# Shaping a minibinder against a Tsukamurella CdiA-domain protein

The target is a Tsukamurella protein containing a tRNA nuclease CdiA C-terminal domain; the sequence here may be just one domain of it. The site runs from a leucine-rich helical surface, across a second helix, to charged strands and a loop.

Target sequence: MFHVHALQELRRRLLISGRVDERVGKPLDRRERTVVDTLVAEGRNVTVLARARTGDSTPDIAVDGRAAEIKSSTRGNARAFAFRVGEVWDRQGTGLVFVNADESAIDHADLVGAMQALVAHGDAAYIRVIGRRADIELGRWP

Starting binder, 72 residues: MSFPSGLSRRERRRILRRRLREQREVKREILENLAELRASGSPEAAETIRQFESLLAQAEELIAARKAELAQ

Computed backbone of the complex, before any changes:
């Protein structure tokens, strides 16, 4: 029955406890750690993935079983950063991106506007911008 | 809630607000299911209704806990 299935799903959502699996993944840097720690604290299950030796495009993490990329905004301008984020789609086909905007020199409104443009143009399915000033979700988690 | 080390107070509060929102969404969906089950009038729904009521009580406890943590 639909209600019994709904009960099980709602119980999972309510009572989930986040985990991180780093047994085979490359060590996270500080900014990547912040993203992963945030997701785990929110109850997500995160796996840190092994990186390809040849530099081939591979996702950084899996979040609840879905591949995702982490990008850190530190310097440059929003346009240059958006180019790098858009390359993730071109290289990996990964439509889920987590942007760490802590310590960014990029104007926050410009950064968010550029990320919104990527989603609007179909260059990413979902982008979450995590930073000291804001936590903004753009697009839809597939 | 416990937090991994290294998260600032601002980051912890952001996470608490997000969890609170999610728990309120779950509560809303629980209530929608209860309303449908109760309206059905089916005696076969009684056990499922009790299970949703138990989950509702848990959701309310978790929501209260998040509110208390945010008030600190």
């Amino acid at each position: 029955m639909f209600h019994v299935h709904a009960l099980q799903e709602l119980r999972r959502r309510l009572l989930i406890s986040g985990r991180v699996d780093e047994r085979v993944g490359k060590p996270l840097d500080r900014r990547e750690r912040t993203v992963v720690d945030t997701l785990v604290a929110e109850g997500r299950n995160v796996t840190v993935l092994a990186r390809a030796r040849t530099g081939d495009s591979t996702p950084d993490i899996a979040v609840d079983g879905r591949a995702a990329e982490i990008k850190s905004s530190t310097r440059g301008n929003a346009r240059a950063f958006a180019f790098r984020v858009g390359e993730v789609w071109d290289r990996q086909g990964t439509g889920l991106v987590f942007v760490n905007a802590d310590e960014s020199a990029i104007d926050h409104a410009d950064l968010v506007g550029a990320m919104q443009a990527l989603v609007a143009h179909g260059d990413a399915a979902y982008i979450r911008v995590i930073g000291r000033r804001a936590d903004i979700e753009l697009g839809r988690w597939p | 809630m416990s937090f991994p080390s290294g998260l600032s107070r601002r980051e912890r509060r952001r996470i608490l607000r997000r969890r609170l929102r999610e728990q309120r969404e779950v509560k809303r969906e629980i209530l929608e299911n209860l309303a449908e089950l109760r309206a059905s009038g089916s005696p076969e729904a009684a056990e499922t209704i009790r299970q949703f009521e138990s989950l509702l009580a848990q959701a309310e406890e978790l929501i209260a806990a998040r509110k208390a943590e945010l008030a600190q």

The binder lays two helices over target His3, Leu7, Leu10 and Leu14. Its first helix also reaches target Glu42, Arg128, Arg132, Asp135 and Glu137, while its N-terminal loop rests on target Asp37. All structures and binding changes here come from a computational model, with nothing measured. Each step edits the working design, the best binder so far.

## Step 1: Glu36Leu, Ala59Ile

With Glu36Leu and Ala59Ile, the design is predicted to bind far worse. The original side chains sit against target His3 and Leu14, respectively. A branched isoleucine may crowd Leu14, but the variant cannot be placed reliably enough to tell.

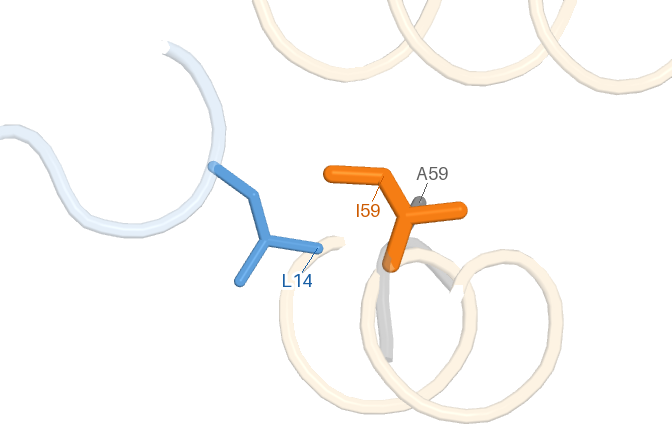
Ala59Ile beside target Leu14, with the old side chain gray, the new one orange and the target blue. Only one of the repeated predictions is pictured each time, with dashes for its possible hydrogen bonds; a bond that most other predictions lack is treated as absent in the text.

## Step 2: Phe3Tyr, Val26Arg, Ala59Met

Phe3Tyr, Val26Arg and Ala59Met also make predicted binding far worse, leaving no trustworthy complex. Binder Val26 normally nestles among target Leu10, Arg13 and Leu14. Arginine plausibly suits neither the leucines nor the neighboring positive charge, though the other edits may contribute.

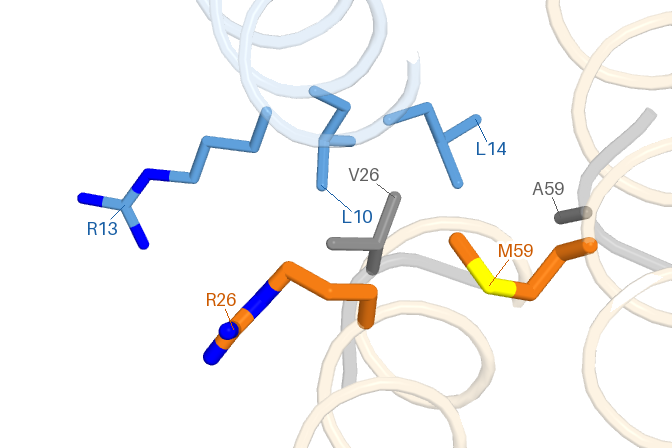
Val26Arg and Ala59Met with target Leu10, Arg13 and Leu14.

## Step 3: Leu7Pro, Arg18Lys, Glu29Tyr

The Leu7Pro, Arg18Lys and Glu29Tyr variant is predicted to bind worse. Binder Arg18 forms salt bridges with target Glu42, Asp135 and Glu137; lysine, despite its charge, keeps none. Binder Tyr29 retains target Leu10 but loses the bridge to Arg13, and the proline leaves target Asp37 as the binder shifts.

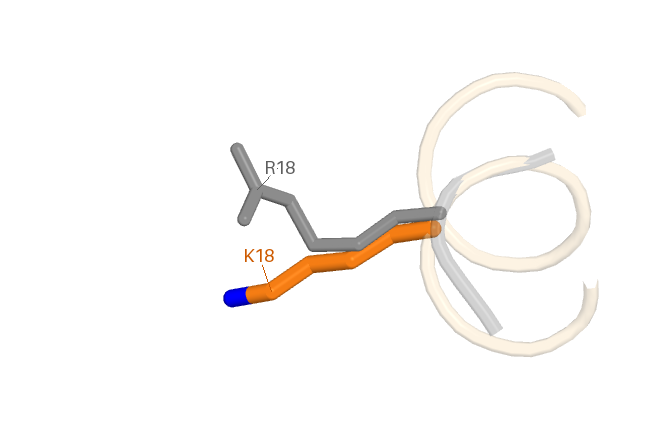
Arg18Lys, with the old binder superimposed on the new pose.

## Step 4: Arg19Tyr, Phe52Ile, Leu55Trp

Predicted binding is far worse with Arg19Tyr, Phe52Ile and Leu55Trp. Beforehand, the arginine lies against target Glu42, while the phenylalanine and leucine share target Leu7 and cover its neighbors. Reshaping both hydrophobic side chains may spoil that fit, but the new arrangement is too uncertain to read.

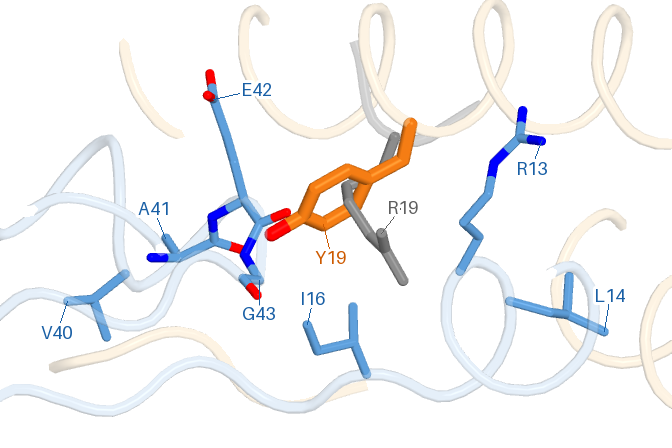
Arg19Tyr overlaid on the earlier pose, near target Leu14, Ala41 and Glu42.

## Step 5: Leu7Lys, Arg18His, Arg19Ile

Leu7Lys, Arg18His and Arg19Ile give a design predicted to bind worse. The binder moves, its loop leaves target Asp37, and the salt bridges from position 18 disappear. The histidine only grazes target Arg19, and the isoleucine target Ser17 and Thr47. No single edit can be blamed.

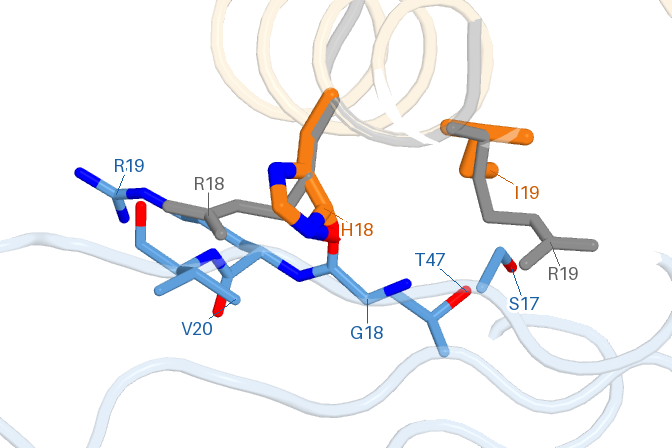
Arg18His and Arg19Ile near target Ser17, Arg19 and Thr47, with the old binder superimposed.

## Step 6: Arg10Glu, Arg19Gln

With Arg10Glu and Arg19Gln, predicted binding is worse. The glutamate gains a salt bridge to target Arg132, and the glutamine trades packing against target Glu42 for a hydrogen bond to the Ala41 backbone. Binder Ile15 also loses Glu42. These mixed changes do not clearly explain the result.

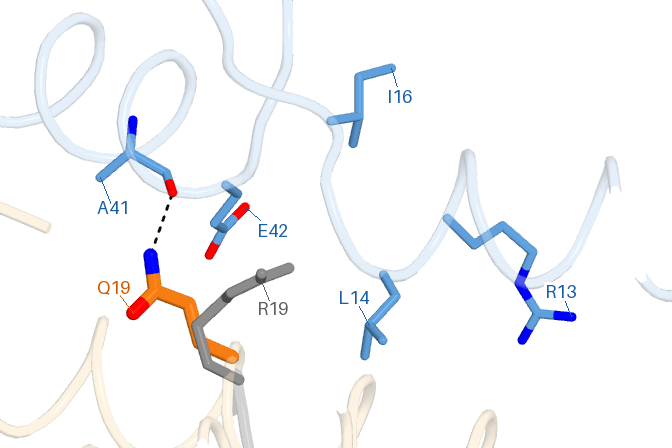
Arg19Gln with target Ala41 and Glu42.

## Step 7: Arg14Lys, Arg19Tyr, Glu29Tyr

The combination of Arg14Lys, Arg19Tyr and Glu29Tyr is predicted to bind worse. Salt bridges from binder position 14 to target Asp135 and from position 29 to target Arg13 both vanish, which may explain why the binder shifts. Its Tyr19 merely brushes the target around Ile16 and Val40.

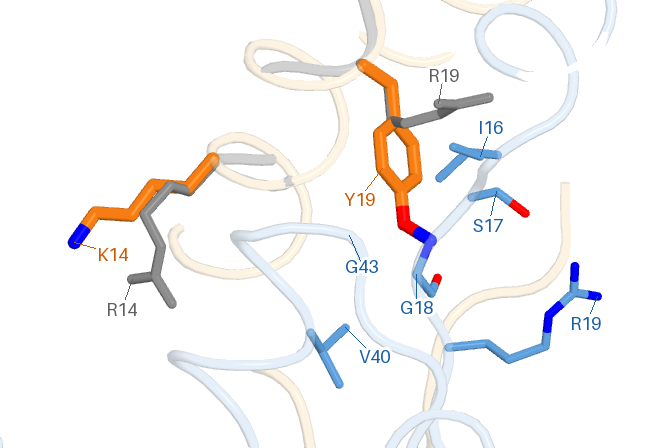
Arg19Tyr and Arg14Lys with target Ile16, Val40 and Gly43, the old binder superimposed.

## Step 8: Arg18Asp, Asn33His, Leu55Ile

Arg18Asp, Asn33His and Leu55Ile leave predicted binding worse. Aspartate loses the arginine's salt bridges and is probably repelled by its acidic partners. Binder Ile55 keeps target Leu7 and Arg11 but drops Leu10 and Leu14. There is a local gain: binder His33 hydrogen-bonds to target His3 and lies against Ala6.

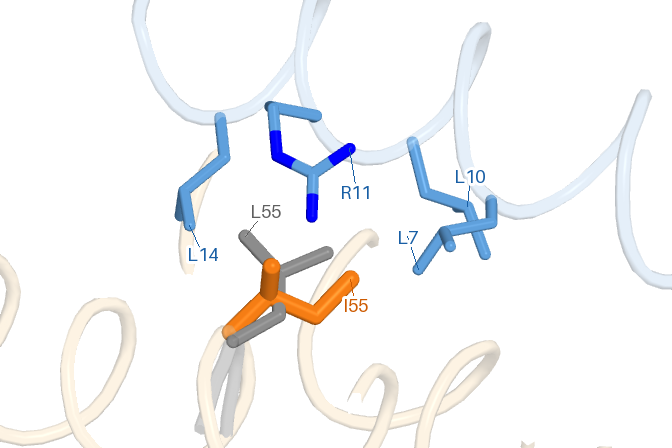
Leu55Ile among target Leu7, Leu10, Arg11 and Leu14, with the old binder superimposed.

## Step 9: Glu22Asp, Glu36Leu

After Glu22Asp and Glu36Leu, the design is predicted to bind about as well as before. Binder Glu22 has only a glancing contact with target Glu42 to lose. Binder positions 36 and 52 both release target His3, apparently at little cost. Neither edit is kept.

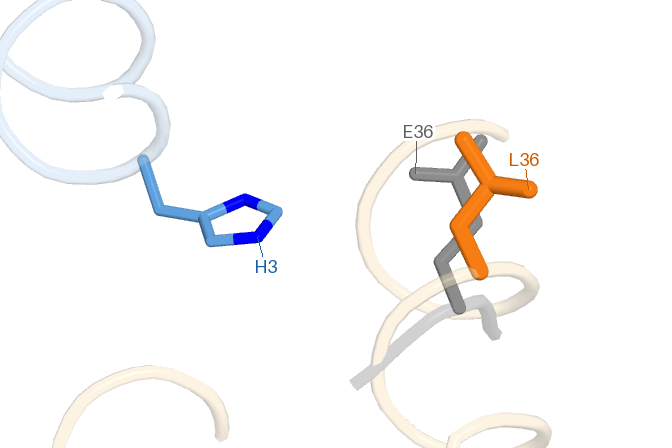
Glu36Leu with target His3.

## Step 10: Arg10Glu, Ile15Val

The Arg10Glu and Ile15Val variant is predicted to bind better and becomes the working design. The partners are unchanged: target Arg132 for position 10, and target Thr38, Ala41 and Glu42 for position 15. Removing a positive charge beside Arg132 may help, as may the smaller valine. Since Arg10Glu also appears in step 6, it is no guarantee of improvement.

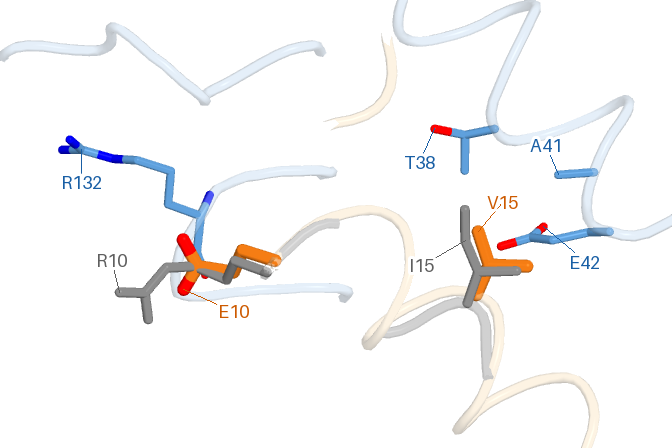
Ile15Val and Arg10Glu with target Thr38, Ala41, Glu42 and Arg132.

## Step 11: Leu7Phe, Glu11Gln

Leu7Phe and Glu11Gln make predicted binding better, and both carry forward. The aromatic ring covers target Thr38 as well as Asp37. Glutamine removes a negative charge near target Asp102 and hydrogen-bonds to Arg132. Binder Gly6 and Arg14 also gain hydrogen bonds to Arg132, and binder Glu22 bridges to target Arg13. Together, the edits seem to seat this end more closely.

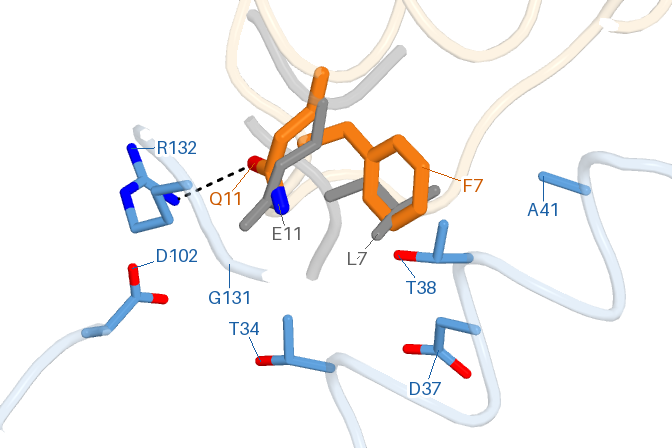
Leu7Phe and Glu11Gln with target Asp37, Thr38, Asp102 and Arg132.

## Step 12: Arg14Ala, Ala65Glu

With Arg14Ala and Ala65Glu, the design is predicted to bind worse. Truncating the arginine removes hydrogen bonds to the target backbone at Gly131 and Arg132, along with packing against Asp135. Nothing replaces them here, which may be the cost. Binder position 65 has no stable contact either way, though an indirect effect is possible.

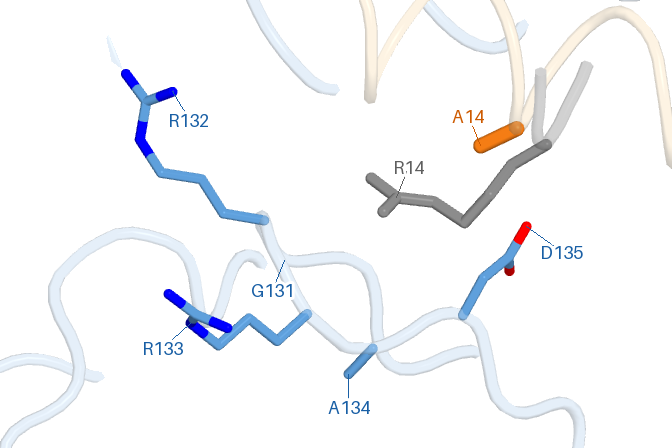
Arg14Ala with target Gly131, Arg132 and Asp135.

## Step 13: Glu10Asp, Arg19Glu, Phe52Tyr

Predicted binding becomes far worse with Glu10Asp, Arg19Glu and Phe52Tyr. Binder position 19 gives up backbone hydrogen bonds at target Ile16 and Ala41 and pairs with target Arg19, perhaps pushed away by Glu42. The binder shifts, and its loop loses target Asp37 and Arg132. The tyrosine hydrogen-bonds to target His3 but leaves Ala6.

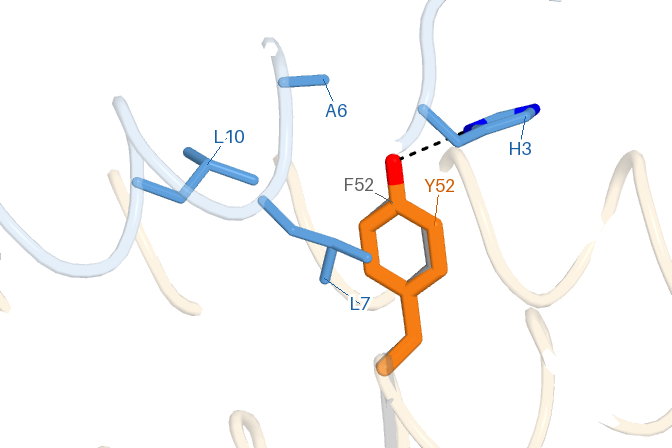
Phe52Tyr near target His3, Ala6 and Leu7, with the old binder superimposed.

## Step 14: Arg14Ala, Arg18His, Asn33His

Arg14Ala, Arg18His and Asn33His yield a variant predicted to bind better, and all three enter the working design. Binder His18 replaces salt bridges with hydrogen bonds to target Arg128 and Asp135, probably easing repulsion from Arg128. Binder His33 keeps asparagine's hydrogen bond to target His3 and adds packing there and at Ala6.

The alanine now touches target Asp135, while binder Arg17 and Arg21 bridge to Asp135 and Glu137, and binder Ser8 bonds to the Arg132 backbone. Each edit has appeared in a losing combination, so context seems to matter: here, neighbors take over the departed arginines' partners.

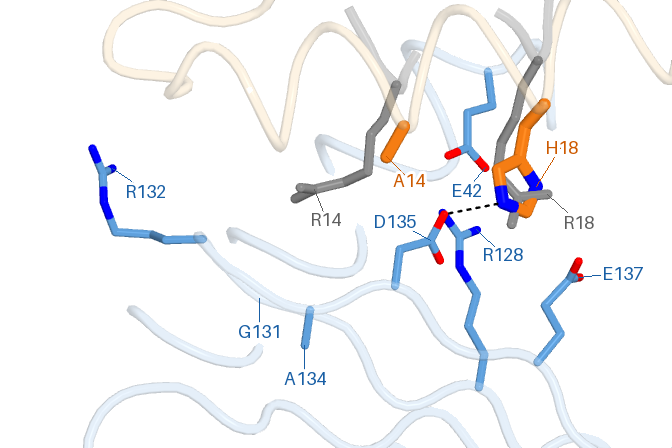
Arg18His and Arg14Ala with target Glu42, Arg128, Asp135 and Glu137.

## Step 15: Phe7His, Gln58Arg

The Phe7His and Gln58Arg variant is predicted to bind far worse. Histidine hydrogen-bonds to target Thr38 but leaves Asp37, and binder Gly6, Ser8 and Gln11 all lose their hydrogen bonds to target Arg132. Phenylalanine may therefore help position the loop. The new arginine rests against target Leu14 without rescuing the design.

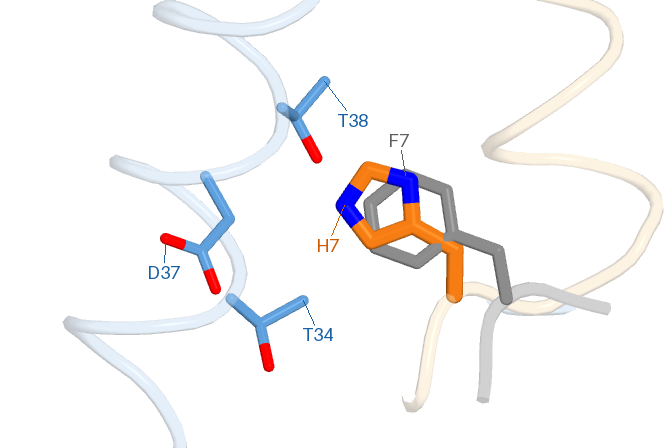
Phe7His with target Thr34, Asp37 and Thr38.

## Step 16: His18Arg, Thr48Leu

His18Arg and Thr48Leu make predicted binding far worse. Arginine recovers bridges to target Glu42 and Glu137 but sits near target Arg44 and Arg128, without histidine's hydrogen bonds. Binder Arg17 loses target Asp135, suggesting too much positive charge locally. The leucine meets target Val4, with an effect that cannot be separated.

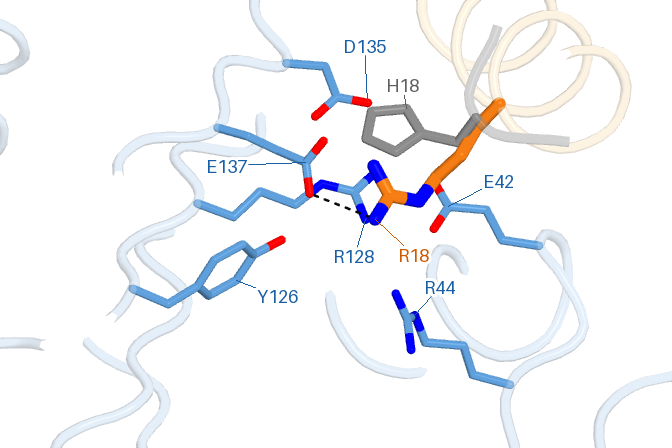
His18Arg with target Glu42, Arg44, Arg128 and Glu137.

## Step 17: Gln11Asp, His18Trp, Glu29Leu

With Gln11Asp, His18Trp and Glu29Leu, the design is predicted to bind far worse. Tryptophan preserves histidine's packing but not its hydrogen bonds, and leucine keeps target Leu10 but cannot bridge to Arg13. Aspartate loses target Gly131 and Arg132. Packing alone seems a poor substitute for these polar contacts.

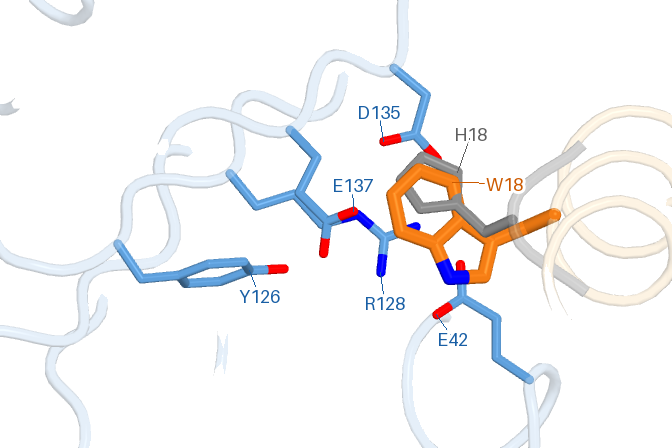
His18Trp with target Glu42, Arg128, Asp135 and Glu137.

## Step 18: Arg17Lys, Glu25Ser, Ile30Val

Predicted binding is essentially unchanged by Arg17Lys, Glu25Ser and Ile30Val, so none is kept. Lysine loses the bridge to target Asp135 while serine gains a hydrogen bond to target Arg13, possibly an even trade. Either side chain at binder position 30 only skims target Leu10.

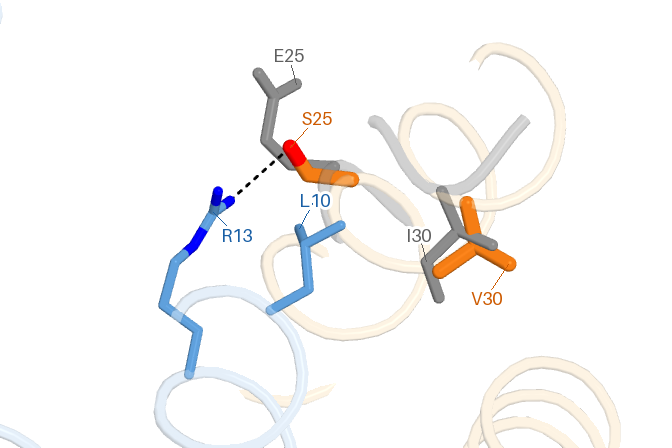
Glu25Ser and Ile30Val with target Leu10 and Arg13.

## Step 19: Glu29Asp, Ala59Phe

Glu29Asp and Ala59Phe produce a design predicted to bind far worse. Aspartate, presumably too short, loses target Leu10 and Arg13. Phenylalanine reaches target Arg11 as well as Leu14, yet distant binder Arg17 and His18 lose their polar bonds. Its bulk may disturb how the helices sit.

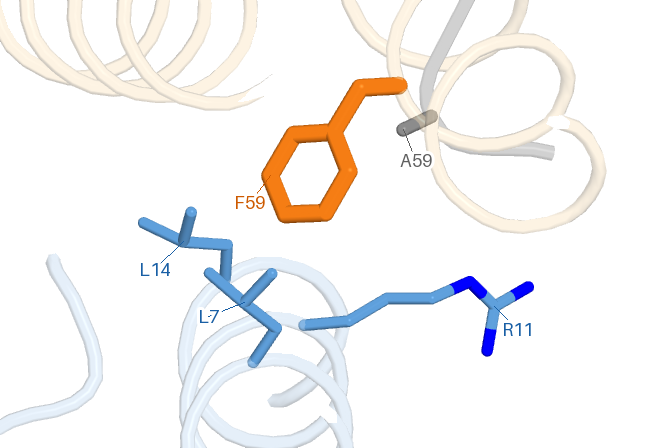
Ala59Phe with target Leu7, Arg11 and Leu14.

## The resulting design

The best design comes from step 14 and is predicted to bind far better than the start, with a confidently modelled interface. It carries Leu7Phe, Arg10Glu, Glu11Gln, Arg14Ala, Ile15Val, Arg18His and Asn33His.

Final sequence: MSFPSGFSREQRRAVLRHRLREQREVKREILEHLAELRASGSPEAAETIRQFESLLAQAEELIAARKAELAQ

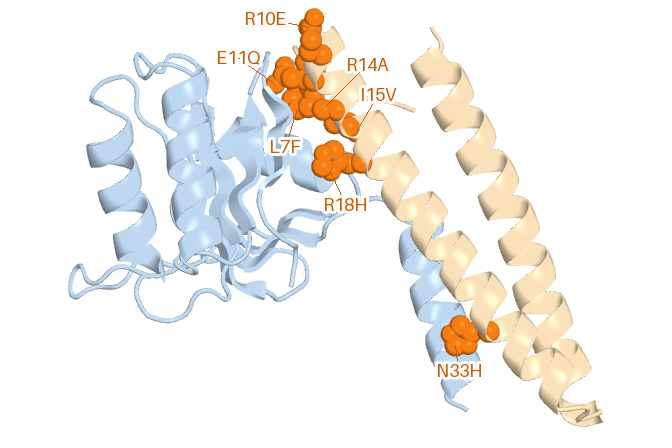
The final complex, target pale blue and binder pale orange, with side chains changed from the start as orange spheres.

## What this target wants

Because the edits come in groups, individual preferences are inferences. Over the target's leucines, the predictions favor keeping hydrophobic binder Val26, Phe52, Leu55 and Leu62, with a small Ala59. Alongside, binder Glu29 has the length and charge for target Arg13, and His33 offers a hydrogen-bonding ring to target His3.

At the polar end, they favor binder Phe7 against target Asp37 and Thr38, compact Val15 against Ala41, and neutral Gln11 at Arg132. Binder His18 can hydrogen-bond to both target Arg128 and Asp135, while binder Arg17 and Arg21 supply the salt bridges and Arg19 rests on target Glu42.

The predictions argue against enlarging binder position 59, replacing binder Arg19 or Glu29, putting an acid at position 11 or 18, and removing an arginine's contacts when nothing takes their place.